# Nanobody substitutions against a STAS/SEC14 domain protein

The target is a STAS/SEC14 domain-containing protein from Pseudomonadota.

Target sequence: MPAEILYRKDPEGLVFIYTGDVIGADIIGVNDKIADQKDCTYQISDFSRANSIKITPKELHRIAIQDCSIPEQYKLEKMAIIGNKAKYARLVDLYYTFAEIWVGKQRQYETRTFDTIEEANEWIGLK

Starting nanobody, numbered sequentially along the chain: QVQLQESGGGLVQAGGSLRLSCAASGNDDDLYLLGWYRQAPGKEREFVAAIDTDGLKKYADSVKGRFTISRDNAKNTVYLQMNSLKPEDTAVYYCASLVTRYWGQGTQVTVSS

The predicted pose of the binder on its target:
Amino acid sequence: MPAEILYRKDPEGLVFIYTGDVIGADIIGVNDKIADQKDCTYQISDFSRANSIKITPKELHRIAIQDCSIPEQYKLEKMAIIGNKAKYARLVDLYYTFAEIWVGKQRQYETRTFDTIEEANEWIGLK
Amino acid sequence: QVQLQESGGGLVQAGGSLRLSCAASGNDDDLYLLGWYRQAPGKEREFVAAIDTDGLKKYADSVKGRFTISRDNAKNTVYLQMNSLKPEDTAVYYCASLVTRYWGQGTQVTVSS
Repeated sequence: MPAEILYRKDPEGLVFIYTGDVIGADIIGVNDKIADQKDCTYQISDFSRANSIKITPKELHRIAIQDCSIPEQYKLEKMAIIGNKAKYARLVDLYYTFAEIWVGKQRQYETRTFDTIEEANEWIGLK
Repeated sequence: QVQLQESGGGLVQAGGSLRLSCAASGNDDDLYLLGWYRQAPGKEREFVAAIDTDGLKKYADSVKGRFTISRDNAKNTVYLQMNSLKPEDTAVYYCASLVTRYWGQGTQVTVSS
């Protein structure tokens, strides 16, 4: 299912909320729809309400390309992924393999995974 | 489960060539991204080359232009053609599934000067 996209202020950021049965096309489609977001300092991808997450290696490769193609002049500093860390640890490891090894572009922002929105907000510095 | 069997290693003089093969088995997603790592004596294992099912390839800088990776998807076999070999290419070469992070037992390549 397509994600709900929320734009936040003070500081500017994007929140993607995924529900239902999530496939890689949903994530790719969200990333394709993002307009000029050069002032956002963080992104949160919240999968905590998803029933399932099934992303093929090919789809995950494309997601890594999208993430590594974010322009360097953008203000993005932190990208948080929220979901069951233990259940999806292999998927996250594969994402980093694609992003760091296979695509291999330097990213100006840090990515981290969390079990809860509260942990992610603390890391980002939101109140 | 992923199974990986390397072959084709050996002793070769500098400037020579070898072709490594890796027979892979497993489900299609686990075999999406296959490649080669190598480990020289006293050094950490390092990435050499990888190839996905669509034929997109990536190489470590140290082997670009000398090594060529290819795959036969019908046989789930990956090949590493190694040309213009140098003594510093001496290592155990491991076939790997980058999706699962499993690798085989390795095959020794020794390049004499």

All structures and outcomes here are predicted rather than measured, and real binding may differ.

1. What does L56F do in the binder's CDR2? Result: the mutant scores about level with the starting design, which remains the incumbent. Leucine and phenylalanine both lie against target W102, while binder A50 loses its contact with that tryptophan. Either hydrophobic side chain appears adequate here.

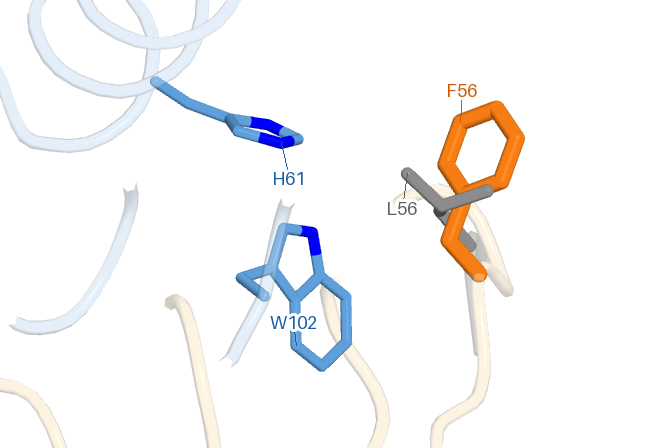
Binder L56F beside target H61 and W102, with the old side chain gray, the new one orange and target residues blue. These views use one predicted model apiece and draw its polar contacts as dashes; some don't hold up in repeat predictions, and the text doesn't count them.

2. How does Y32N in CDR1 fare? Result: the calculation shows no clear preference, and Y32 stays. The tyrosine touches target P57, K58 and F98 and hydrogen-bonds to H61, whereas asparagine keeps only the K58 contact. New contacts elsewhere may compensate: binder D52 meets target H61, and binder K58 and L98 meet target I101, although binder A50 leaves target W102.

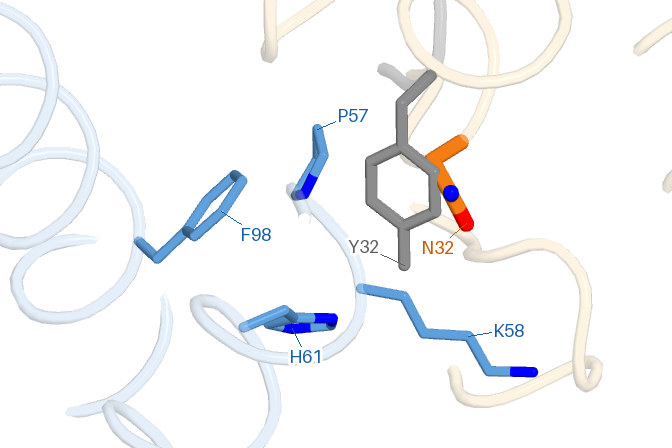
Binder Y32N with target P57, K58, H61 and F98.

3. What follows from combining L33I, I51L, L56M and V99F? Result: the mutant underperforms in silico and is dropped. In the incumbent, binder L33 rests on target F98 and W102, binder L56 on W102, and binder V99 on target P57 and L94; binder I51 only grazes W102. Reshaping these hydrophobic contacts may spoil the fit, but the mutant cannot be placed reliably, and no single substitution can be blamed.

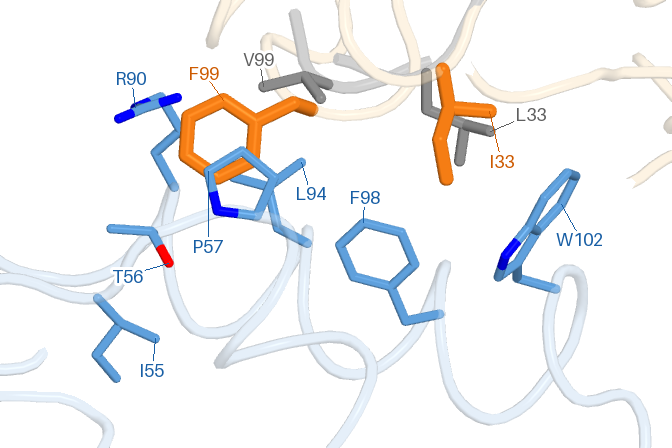
Binder V99F and L33I with target residues including P57, L94, F98 and W102.

4. What happens when D52K reverses a charge in CDR2? Result: a predicted loss, so D52 is retained. The aspartate only brushes target H61 and W102, and the mutant has no dependable docking position. Contacts do not explain the loss, though a positive charge may be unwelcome on a surface bearing target K58.

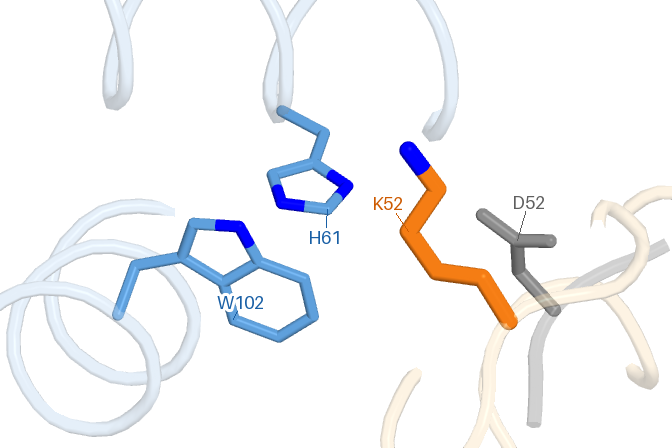
Binder D52K near target H61 and W102.

5. How does K58S in the binder's CDR2 compare? Result: it is favored by the calculation and becomes the incumbent. The lysine lies against target W102 and hydrogen-bonds to the backbone of W102 and V103; serine instead touches target I101 and bonds to its backbone. Binder L98 also reaches I101, while binder Y32 loses target F98, and binder L33 and A50 lose target W102. The short polar side chain may let the nanobody settle differently around I101.

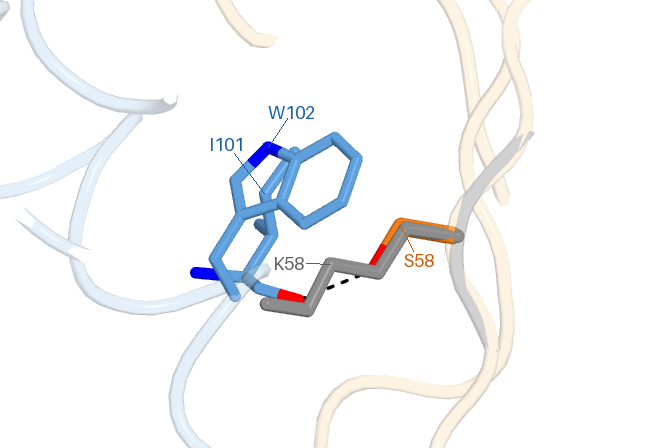
Binder K58S with target I101 and W102.

6. Does lengthening an acidic CDR1 side chain through D29E matter? Result: the modelled interface holds steady, and the incumbent stands. Both residues touch target P57, and the extra methylene finds no new partner.

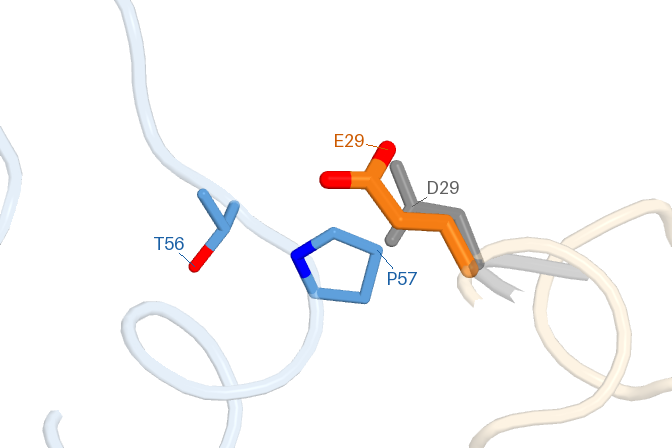
Binder D29E beside target T56 and P57.

7. What is the joint effect of D52Y, K57P, S58A and L98R? Result: the mutant is far inferior by the score and is discarded. In the incumbent, binder D52 now hydrogen-bonds to target H61, binder S58 and L98 engage target I101, and binder K57 skims target W102. The mutant's placement is uncertain. Losing the serine hydroxyl, crowding H61, constraining the backbone with proline or putting a charge against I101 could each contribute.

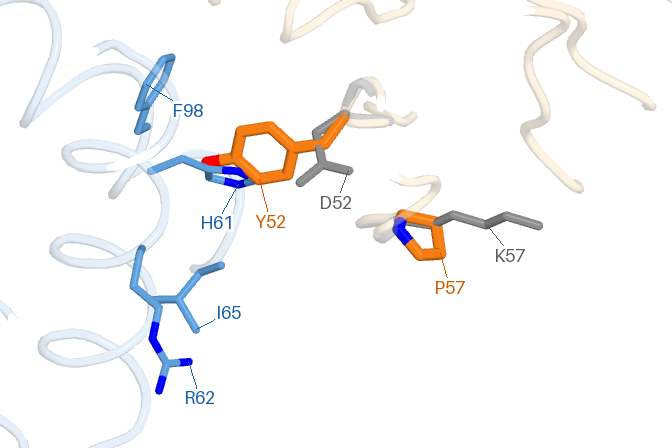
Binder D52Y and K57P with target H61, R62, I65 and F98.

8. How does the complex respond to D29V? Result: a large predicted loss leaves the incumbent in place. Aspartate contacts target P57, but with valine no convincing arrangement emerges. Since glutamate is tolerated, this CDR1 position may need an acidic or polar group, or may accommodate branching near the backbone poorly.

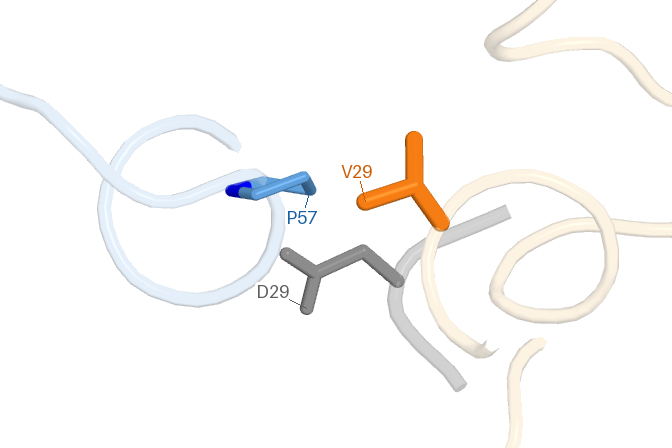
Binder D29V next to target P57.

9. What comes of L33M in CDR1? Result: the modelled interface improves, and M33 joins S58 in the incumbent. Methionine keeps leucine's contacts with target H61 and F98 and adds I101, while binder Y32 regains target F98. A flexible, unbranched chain plausibly fits more easily among these bulky residues.

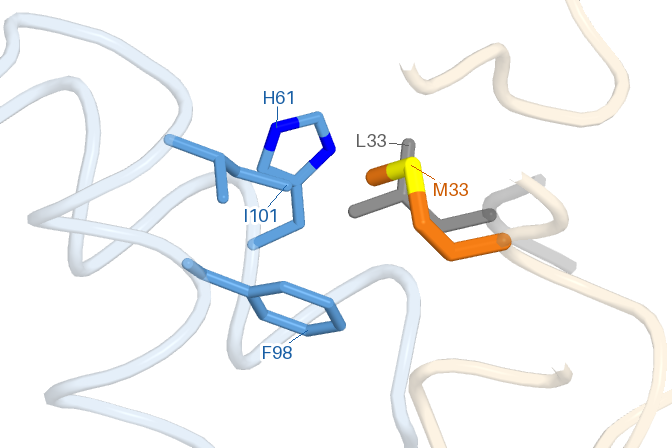
Binder L33M among target H61, F98 and I101.

10. Where do D29I, Y32W, V99I and R101I together leave the design? Result: it is strongly disfavored by the calculation, and none is kept. In the incumbent, binder D29, Y32 and V99 gather around target P57, Y32 hydrogen-bonds to target H61, and binder R101 forms a salt bridge with target D93. The mutant lacks a trustworthy bound structure. D29I resembles D29V chemically, but its share of the loss is not isolated.

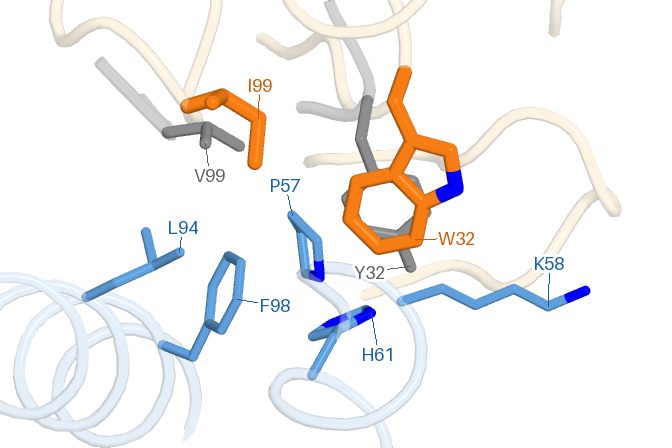
Binder Y32W and V99I with target P57, K58, H61, L94 and F98.

11. What does S58D do in CDR2? Result: it underperforms in silico, so serine stays. Aspartate touches target I101 but lacks serine's hydrogen bond to that residue's backbone, and binder M33 loses I101 too. One possible reason is that a hydroxyl can donate a hydrogen bond, whereas a carboxylate cannot.

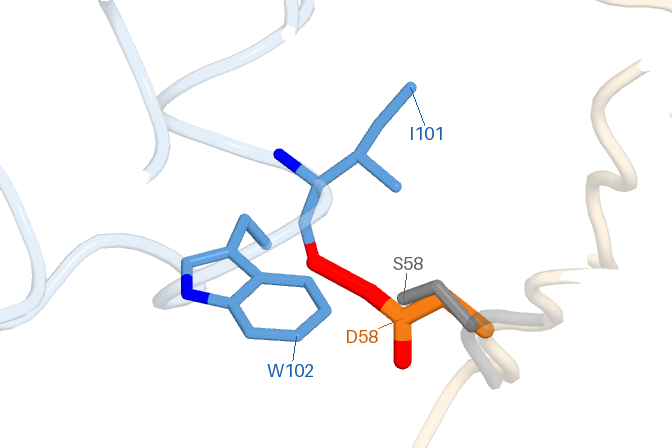
Binder S58D beside target I101 and W102.

12. How does a mutant carrying Y32L, L56Y, S58D and R101S compare? Result: it is inferior by the score, by a wide margin, and is set aside. It removes the binder groups that bond to target H61, the I101 backbone and D93, and enlarges the residue facing target W102. S58D is already disfavored alone, but without a reliable model of the complex the loss cannot be apportioned.

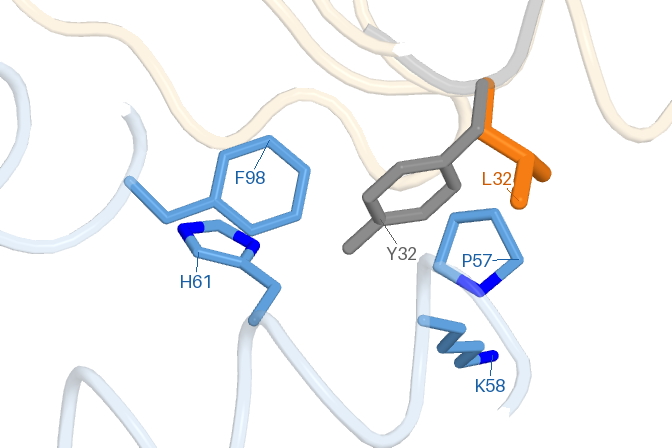
Binder Y32L with target P57, K58, H61 and F98.

13. What happens with A50I, D54E, L56S and L98F? Result: the modelled interface deteriorates, and the incumbent is unchanged. Binder I50 makes fuller contact than alanine, reaching target I101 and W102; binder E54 preserves the salt bridge to target K58; and binder F98 stays on target I101. However, binder S56 scarcely reaches W102, and binder Y32 and M33 lose target F98 and I101, respectively. These hydrophobic losses may outweigh the additions.

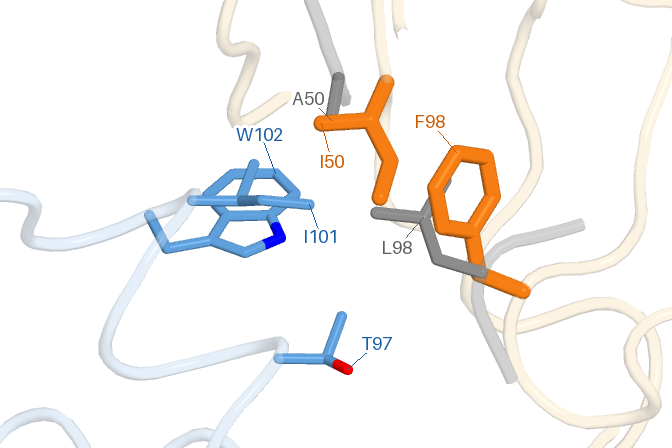
Binder L98F and A50I with target T97, I101 and W102.

14. Does moving a side-chain branch through L98I in CDR3 make a difference? Result: there is no clear predicted gain or loss, and the substitution is not adopted. Both isomers rest against target I101. Binder S58 also gains a packing contact there, without evident benefit.

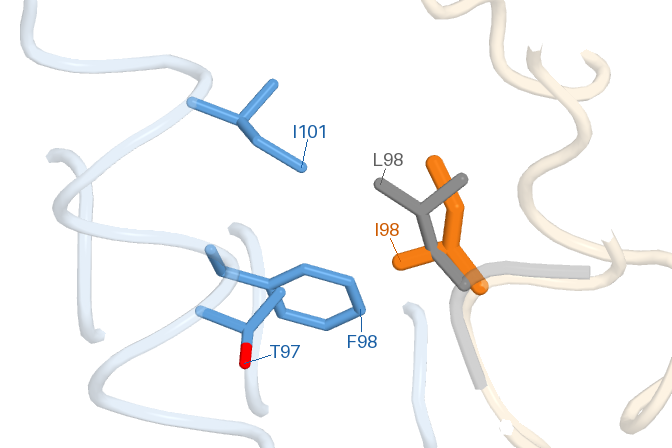
Binder L98I near target T97, F98 and I101.

15. What is the outcome of M33L, G55N, S58Y and R101G? Result: the mutant underperforms badly in silico and is rejected. It replaces binder M33 and S58, which both engage target I101, removes the arginine paired with target D93, and alters a glycine with no stable target contact. No bound arrangement is predicted with confidence. Undoing two earlier gains is a plausible cause, though the other substitutions may contribute.

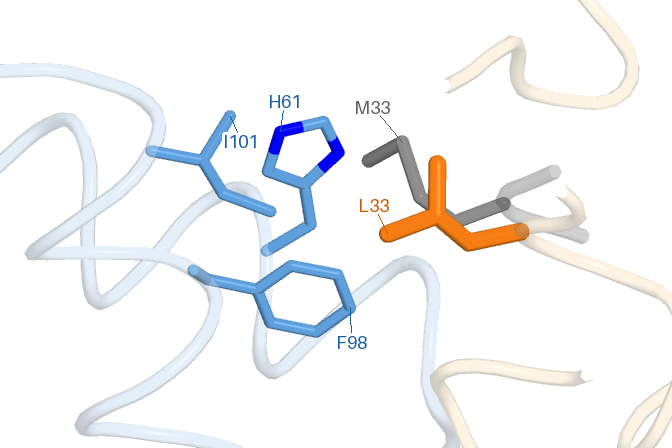
Binder M33L with target H61, F98 and I101.

16. How do D29E, K57I, L98I and R101G fare together? Result: the mutant is superior by the score and becomes the incumbent. Binder E29 stays on target P57, binder I98 touches target F98 as well as I101, and binder S58 gains packing against I101 as M33 loses it. Binder I57 and G101 have no lasting target contact, so a glancing touch on target W102 and the salt bridge to target D93 disappear. D29E and L98I each change little alone, suggesting that the gain comes from the other substitutions or from the combination.

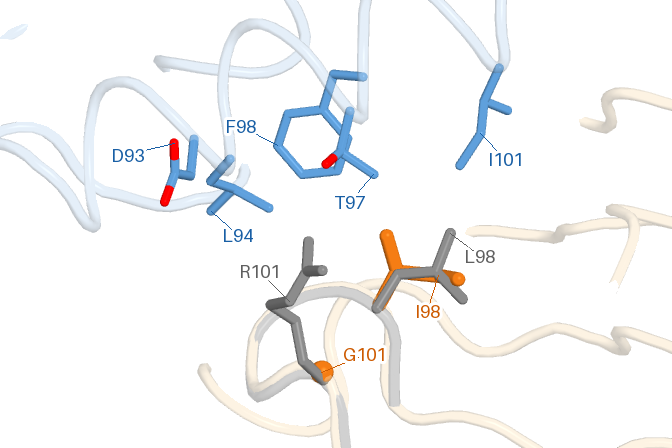
Binder L98I and R101G with target D93, L94, T97, F98 and I101.

The best design overall carries D29E, L33M, K57I, K58S, L98I and R101G. It far outperforms the starting nanobody in silico, although confidence in its predicted interface is moderate.

Final sequence: QVQLQESGGGLVQAGGSLRLSCAASGNDEDLYMLGWYRQAPGKEREFVAAIDTDGLISYADSVKGRFTISRDNAKNTVYLQMNSLKPEDTAVYYCASIVTGYWGQGTQVTVSS

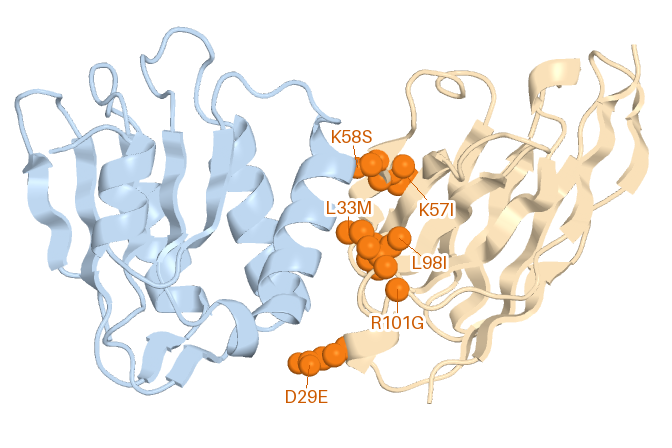
The whole final complex, with the target pale blue, the binder pale orange and side chains that differ from the start as orange spheres.

The predictions favor a binder that covers the target's helical surface at P57, H61, F98, I101 and W102 with mostly hydrophobic side chains. Binder M33 lies against target H61 and F98, binder I98 against F98 and I101, framework F47 against I101, and binder V99 against P57. Leucine or phenylalanine at binder position 56 suits target W102. Binder Y32 spans target P57, K58, H61 and F98, although asparagine scores similarly in the starting design.

Among the polar positions, the calculation prefers a small serine at binder position 58 and accepts either acidic residue at 29. An acid at binder position 54 pairs with target K58, while the salt bridge to target D93 appears dispensable. The predictions argue against valine at binder position 29, lysine at 52 and aspartate at 58; substitutions seen only in disfavored combinations cannot be judged individually.